Designing a minibinder for an Enterococcus LytTR-type protein

How can a small helical protein grip a surface where nonpolar side chains on strands lie beside polar groups and charged loops? It has to cover the former while offering the latter partners to replace water. The target posing this problem is an HTH LytTR-type domain-containing protein from Enterococcus.

Target sequence: MRIKFGIDNHIAQDTVKVTAHSSCEKTWGRIKEAILTTEQTIVVIDAKTNKKVSRLLSDVSSIESKEQMCHVVFTSNERYLLAVRLKIVEKQFTSYGFVRINISTLVNRSFIKAFRSTDNARVEIEMKNGSKFIVNRHYVKKFKEMWV

Starting binder, 94 residues: NDDDDGGDTPQGQLYRQFALLSVQFRVNLKDFRKTRKAGRRRAMREAVRRLRSIYRQMKAVLRRMKPSPKLRRNLRKYRQYGRQFRRAVRQARQ

The two are predicted to dock like this:
């Protein structure tokens, strides 16, 4: 896909107009997702200070639930807290490339480095930051369908 | 996660608040021990101040929980945190 940038001062301030050939219409959803993800933030909690910090969602590698608390892990390996149930986080961020891989884990598909099949119809994934996770049998089919 | 039905209720929110405070307590207790060992007195006292605030907030959250097995478990944790907090205060005076 080729991208050209142009300036058009006749459109409203703070507006980006996307124009494409009619053959691209079936991919509008993915184009919209890519554009919106660059602007999306997540508010997380610094466990030490209790300060709320706004971070870019595109920098999140994984979200891991433990004891009713989500741990948000960034590509830098920084860890923050999110006091929301994983099911709610999943609903909110599915359209931004987050995939449920087991009962406790969402991963950002953009940061998966590699995966391989393992015992009992499971899949091991490795993230670009070195973290490793198991995709449980229940989630393997949907995981593979969403991997493109 | 199939147990989400309780997660959105006011009681479920209190359980999550206590879980958050518990993580914060453990992180700040570790920071207290690290700064004390390093001789960083101002940072050590700041950690004690944060522990005191967290401990007070735990009490406030527990008072809003209804009687339940989870309340009993959290009360046991609260008493353990209290012992650790009081020890940290004594050590900070040394």
């Amino acid at each position: 896909m080729r991208i050209k940038f142009g300036i058009d001062n006749h459109i409203a301030q703070d507006t980006v107009k996307v124009t494409a050939h009619s053959s691209c219409e079936k991919t509008w959803g993915r184009i919209k997702e890519a554009i919106l993800t660059t602007e999306q933030t997540i508010v997380v909690i610094d466990a030490k200070t209790n300060k709320k910090v706004s971070r870019l969602l595109s920098d999140v590698s994984s979200i891991e639930s433990k004891e009713q608390m989500c741990h948000v892990v960034f590509t830098s390996n920084e860890r923050y807290l999110l006091a929301v149930r994983l099911k709610i986080v999943e609903k909110q961020f599915t359209s931004y490339g987050f995939v449920r891989i087991n009962i406790s884990t969402l991963v950002n598909r953009s940061f998966i480095k590699a995966f391989r099949s393992t015992d009992n119809a499971r899949v091991e994934i490795e993230m670009k930051n070195g973290s490793k996770f198991i995709v449980n049998r229940h989630y393997v089919k949907k995981f593979k369908e969403m991997w493109v | 996660n199939d147990d989400d039905d309780g997660g959105d209720t006011p009681q479920g929110q209190l359980y999550r608040q206590f879980a958050l405070l518990s993580v914060q307590f453990r992180v700040n207790l570790k920071d207290f021990r690290k700064t004390r060992k390093a001789g960083r007195r101002r940072a050590m006292r700041e950690a004690v101040r944060r522990l005191r605030s967290i401990y007070r907030q735990m009490k406030a959250v527990l008072r809003r929980m209804k009687p339940s097995p989870k309340l009993r478990r959290n009360l046991r944790k609260y008493r353990q945190y209290g012992r650790q907090f009081r020890r940290a205060v004594r050590q900070a005076r040394q």

All structures and outcomes here are computed, with no binding measurements behind them.

Target residues are always marked as such; all others belong to the binder. At the start, helix 1 supplies most of the interface. Each design is built from and compared with the reference, the best sequence so far.

1. What does L20→S do in helix 1? Prediction: the design ranks far higher and becomes the reference. Leucine rests against target I45, M69 and L81, whereas serine only grazes them. New contacts form elsewhere: V23 with target M69, R16 with target A83, and D8 with target I88. Although leucine suits a nonpolar patch chemically, its bulk may keep the surrounding residues from settling.

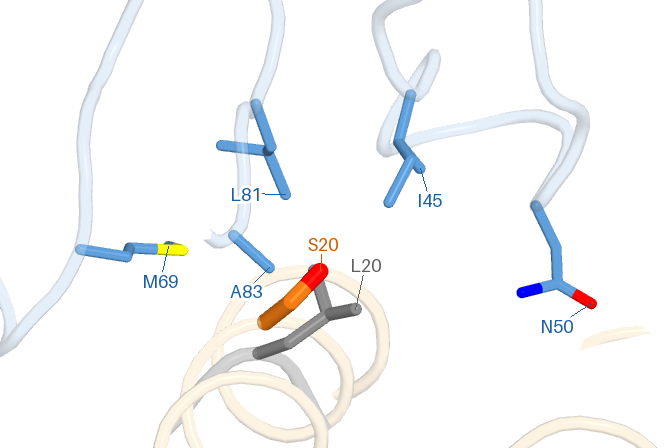
L20→S is shown with target I45, N50, M69, L81 and A83, the old side chain gray, the new one orange and target residues blue. Dashes in these pictures mark polar contacts in a single prediction; some don't hold up in repeat predictions, and the text doesn't count them.

2. How does Q13→W/N28→P/Q57→H, spanning helices 1 and 2, fare? Prediction: it is expected to be a much weaker binder. In the reference, Q13 hydrogen-bonds to the backbone of target A83, N28 to that of target A47 and K48, and Q57 to target N50. The variant has no reliable modelled placement. Lost hydrogen bonds and a helix distorted by proline could both contribute.

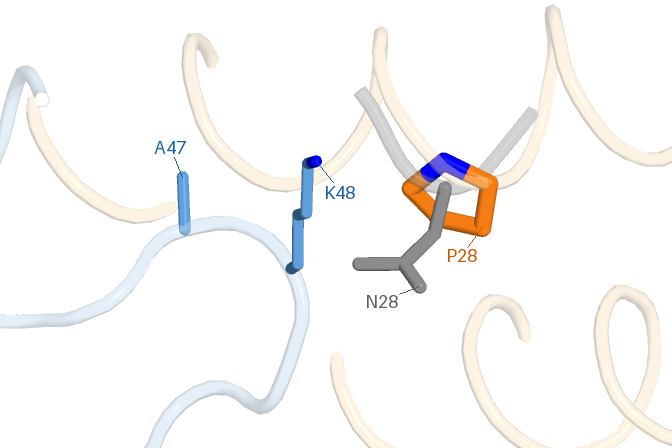
N28→P is shown with target A47 and K48.

3. What follows from A92→L in helix 3? Prediction: the ranking hardly moves. Neither side chain keeps contact with the target, so the added nonpolar surface near the binder's end apparently goes unused.

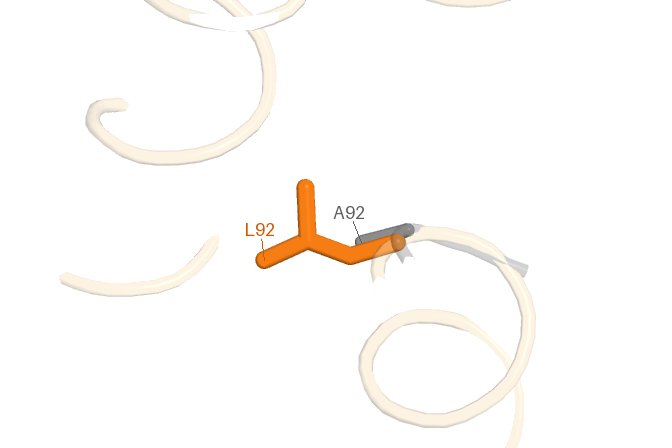
A92→L is shown, with no target residue close enough to draw.

4. Does A43→G in helix 2 matter? Prediction: the change is neutral. Neither residue engages the target. A salt bridge between D8 and target R85 disappears, at no evident cost.

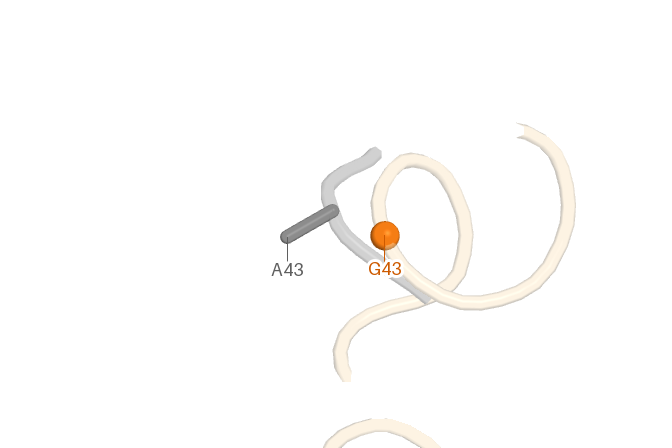
A43→G is shown, with no target residue nearby.

5. What about R16→M/S20→T/L21→V in helix 1? Prediction: the combination is strongly deleterious. M16 keeps arginine's contacts with target A83 and V84 but exchanges target R85 for target M69. T20 touches as lightly as serine, and V21 gives up a glancing contact with target N50. D8 also loses target R85 and I88, and N28 its hydrogen bond to target A47. Threonine and valine branch near the backbone and may unsettle the helix, but no single change can be blamed.

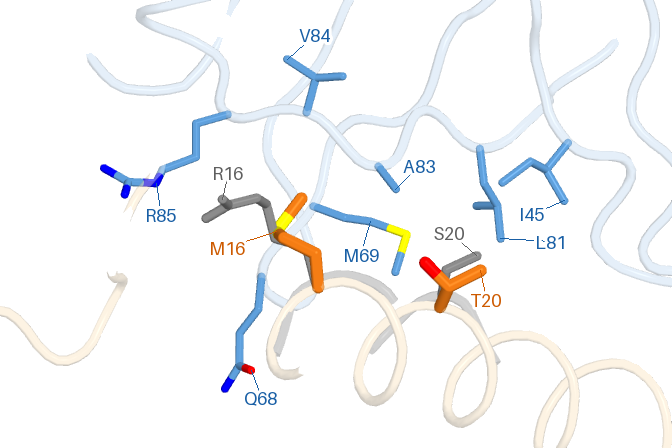
R16→M/S20→T is shown with target I45, Q68, M69, L81, A83, V84 and R85.

6. What happens when Y15→F removes a hydroxyl from helix 1? Prediction: affinity is expected to stay about the same. Phenylalanine leans on target Q68, where tyrosine has no lasting contact, but this addition seems to count for little.

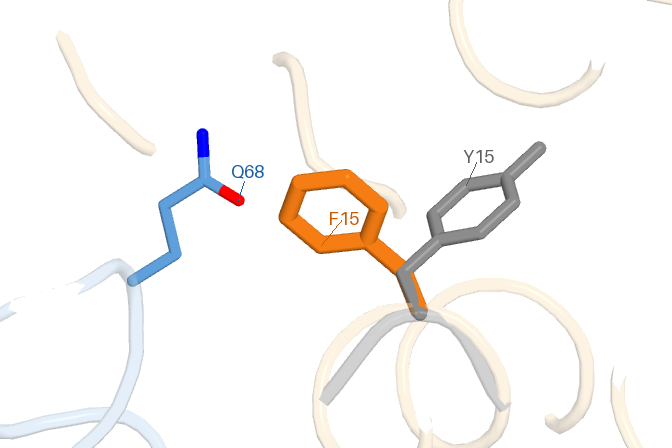
Y15→F is shown with target Q68.

7. How does the loop change M65→Q compare? Prediction: it ranks about level with the reference. Neither methionine nor the more polar glutamine holds a target contact.

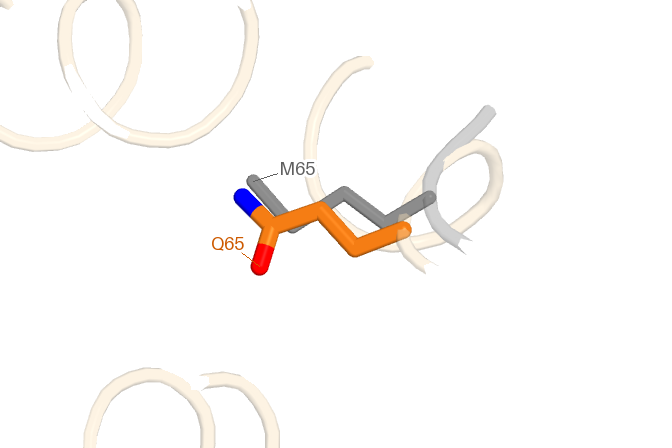
M65→Q is shown, with no target residue in range.

8. What does F25→M/A43→G/M65→Q do? Prediction: it is beneficial, and all three changes join S20 in the new reference. None of these positions steadily touches the target before or after, yet S20 now sits against target M69, and R50 against target K48. The last two changes are neutral separately, which points to F25→M in helix 1 or to a joint effect. A subtle shift in helix packing is one possible cause.

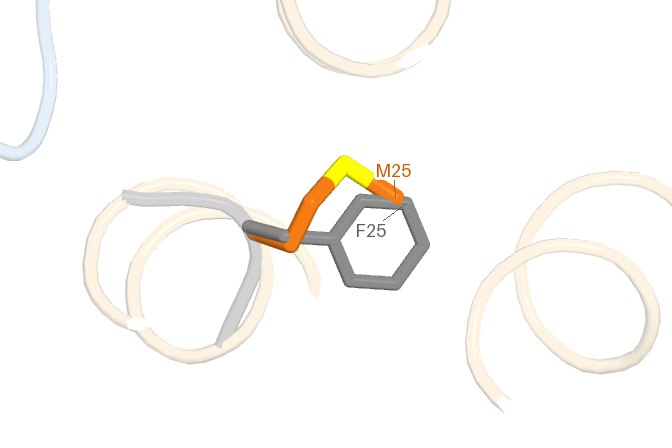
F25→M is shown, with no target residue near enough to appear.

9. What if N28→D puts a negative charge on helix 1? Prediction: it is expected to reduce affinity sharply. Asparagine lies against target K48 and hydrogen-bonds to the backbone of target A47 and K48; with aspartate, no dependable complex emerges. A nearby lysine might seem to invite an acid, but aspartate lacks the amide hydrogen-bond donor that this backbone probably needs.

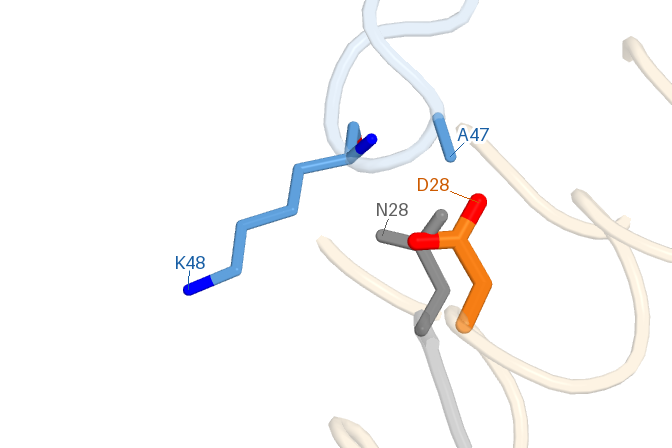
N28→D is shown with target A47 and K48.

10. How does D5→I/L21→I/V27→I, in the opening loop and helix 1, perform? Prediction: it ranks far lower. Position 5 loses its salt bridge to target R85, position 21 its light touch on target N50, and position 27 keeps target K48 but loses target A47. Q24 and Q57 both stop hydrogen-bonding to target N50. New bonds from S53 to target N50 and from the G6 backbone to target R85 apparently cannot compensate.

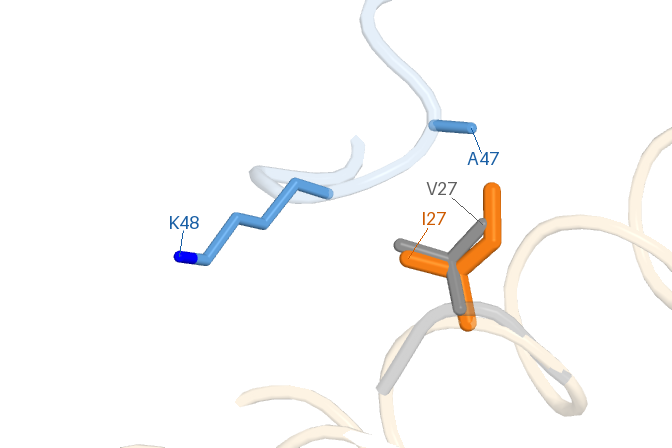
V27→I is shown with target A47 and K48.

11. And D5→V/S20→N/L21→V, in the same regions? Prediction: a much weaker binder is expected. The changes replace an acid paired with target R85, the serine against target M69 and the leucine skimming target N50. The resulting binding geometry is uncertain. Crowding at position 20 would fit the leucine and threonine designs, though this design does not isolate it.

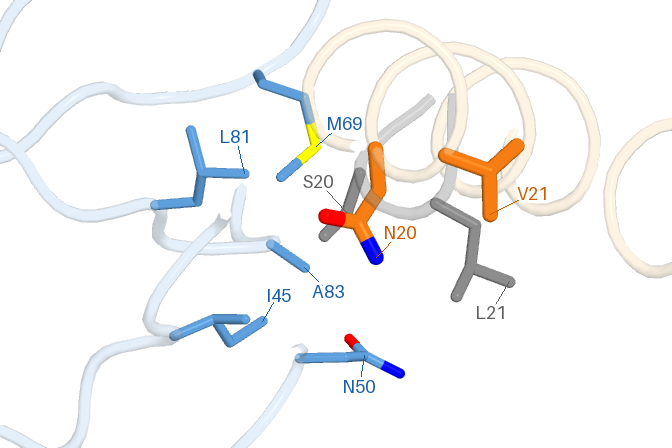
S20→N/L21→V is shown with target I45, N50, M69, L81 and A83.

12. What comes of R16→Y/Q24→R/R26→M along helix 1? Prediction: the set is highly deleterious. In the reference, R16 lies across target A83, V84 and R85, Q24 hydrogen-bonds to target N50, and R26 forms a salt bridge with target E67. The variant cannot be placed with confidence, perhaps because separate anchors are disturbed at once.

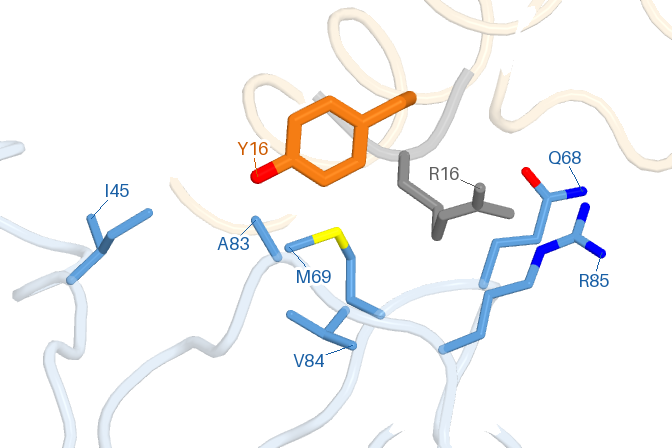
R16→Y is shown with target I45, Q68, M69, A83, V84 and R85.

13. Does I54→L in helix 2 make a difference? Prediction: it is essentially neutral. Both isomers rest on target N50, suggesting that either shape serves. S20 loses its contact with target M69 without a clear penalty.

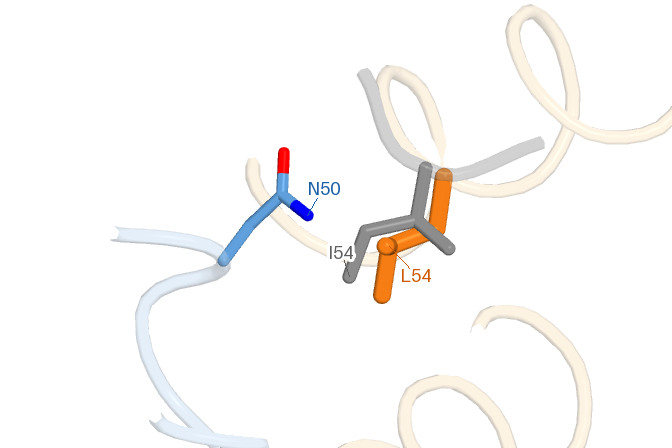
I54→L is shown with target N50.

14. Where does L21→M in helix 1 rank? Prediction: lower than the reference. Leucine only brushes target N50, and methionine makes no persistent contact. Elsewhere, S20 loses target M69, while N28 and R50 lose hydrogen bonds to the backbone of target A47 and K48, respectively. Leucine may therefore help position its neighbours, consistent with the poor showing of designs containing V21 or I21.

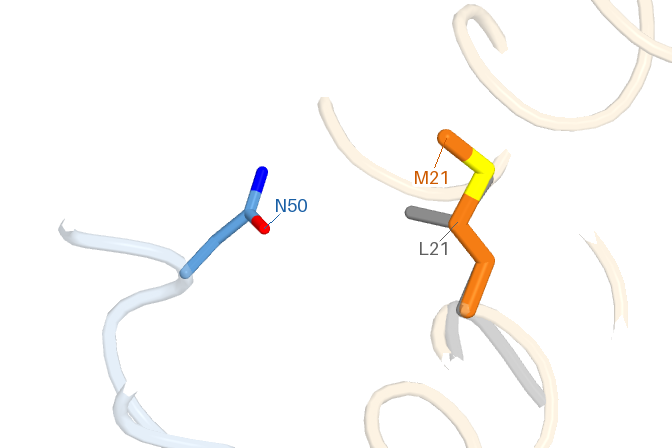
L21→M is shown with target N50.

15. What is the effect of shortening a helix 1 side chain with R16→A? Prediction: it is expected to reduce affinity. Alanine removes a positive charge near target R85 and touches target M69, V84 and R85, but no longer target A83. D5 and D8 both lose their salt bridges to target R85, and new contacts, such as A19 with target M69, do not make up the difference. Arginine's long side chain may help seat this region despite the repulsion.

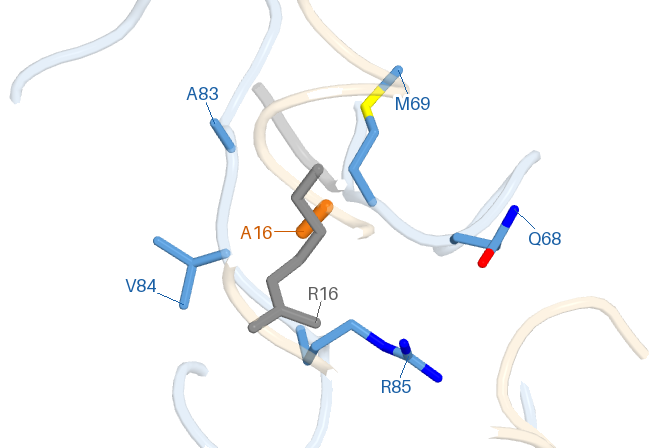
R16→A is shown with target Q68, M69, A83, V84 and R85.

16. How does V23→A/Q24→H/K70→R, in helices 1 and 3, compare? Prediction: it ranks far below the reference. V23 covers target E67, M69 and L81, Q24 fits against target A47 and N50, and K70 hydrogen-bonds to target Q68. Their replacements yield no trustworthy arrangement. Reduced nonpolar contact and altered hydrogen bonding are plausible causes that cannot be separated here.

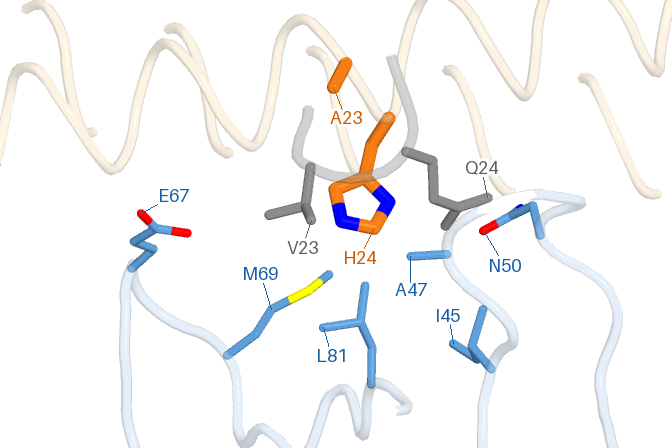
V23→A/Q24→H is shown with target I45, A47, N50, E67, M69 and L81.

17. What does Q24→K do alone? Prediction: it is strongly deleterious. Glutamine touches target A47 and hydrogen-bonds to target N50, whereas lysine leaves the binding mode unresolved. The site probably prefers a neutral amide able to both donate and accept hydrogen bonds, which also fits the arginine and histidine designs.

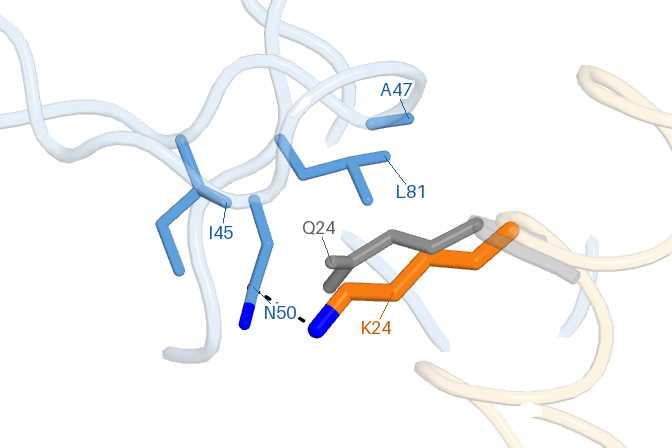
Q24→K is shown with target I45, A47, N50 and L81.

18. What happens when D5→R reverses a charge in the opening loop? Prediction: the ranking is about unchanged. Arginine finds no steady partner, both D5 and D8 salt bridges to target R85 vanish, and K70 loses its hydrogen bond to target Q68. These interactions may be worth little, so lost salt bridges alone are unlikely to explain the R16→A result.

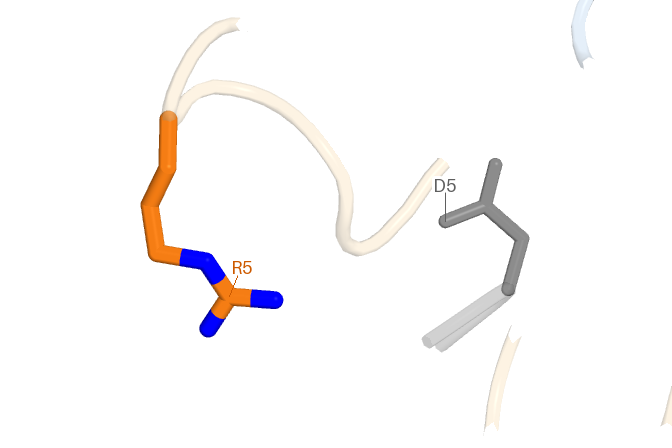
D5→R is shown with the old binder laid onto the new pose and no target residue close enough to draw.

The best overall is design 8, carrying L20→S/F25→M/A43→G/M65→Q. It ranks far higher than the start, and its interface is predicted with confidence.

Final sequence: NDDDDGGDTPQGQLYRQFASLSVQMRVNLKDFRKTRKAGRRRGMREAVRRLRSIYRQMKAVLRRQKPSPKLRRNLRKYRQYGRQFRRAVRQARQ

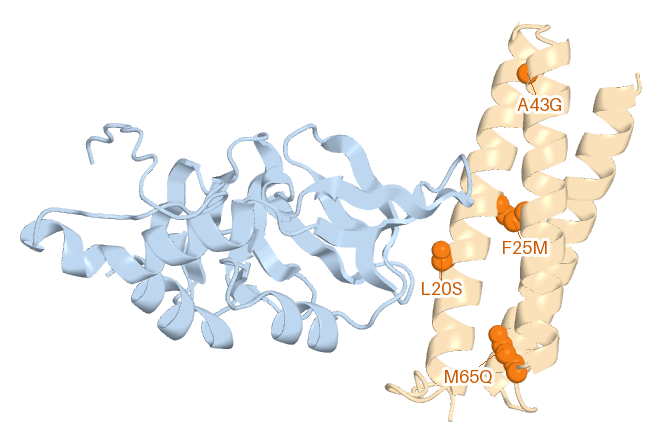
The whole final complex is shown with the target pale blue, the binder pale orange and side chains that differ from the start as orange spheres.

For this target, the predictions favor an interface carried by helix 1. Position 20 does best with a small serine, beside a nonpolar V23 covering target M69 and L81. Neutral amides at positions 24 and 28 meet target N50 and the backbone of target A47 and K48, with V27 alongside. Arginine is preferred at 16, against target A83 to R85, and leucine at 21 as likely support. M25, G43 and Q65 help as a group, apparently indirectly, while the opening loop's salt bridges seem dispensable. The predictions argue against lysine at 24, aspartate at 28, bulk at 20, shortening R16 and replacing L21.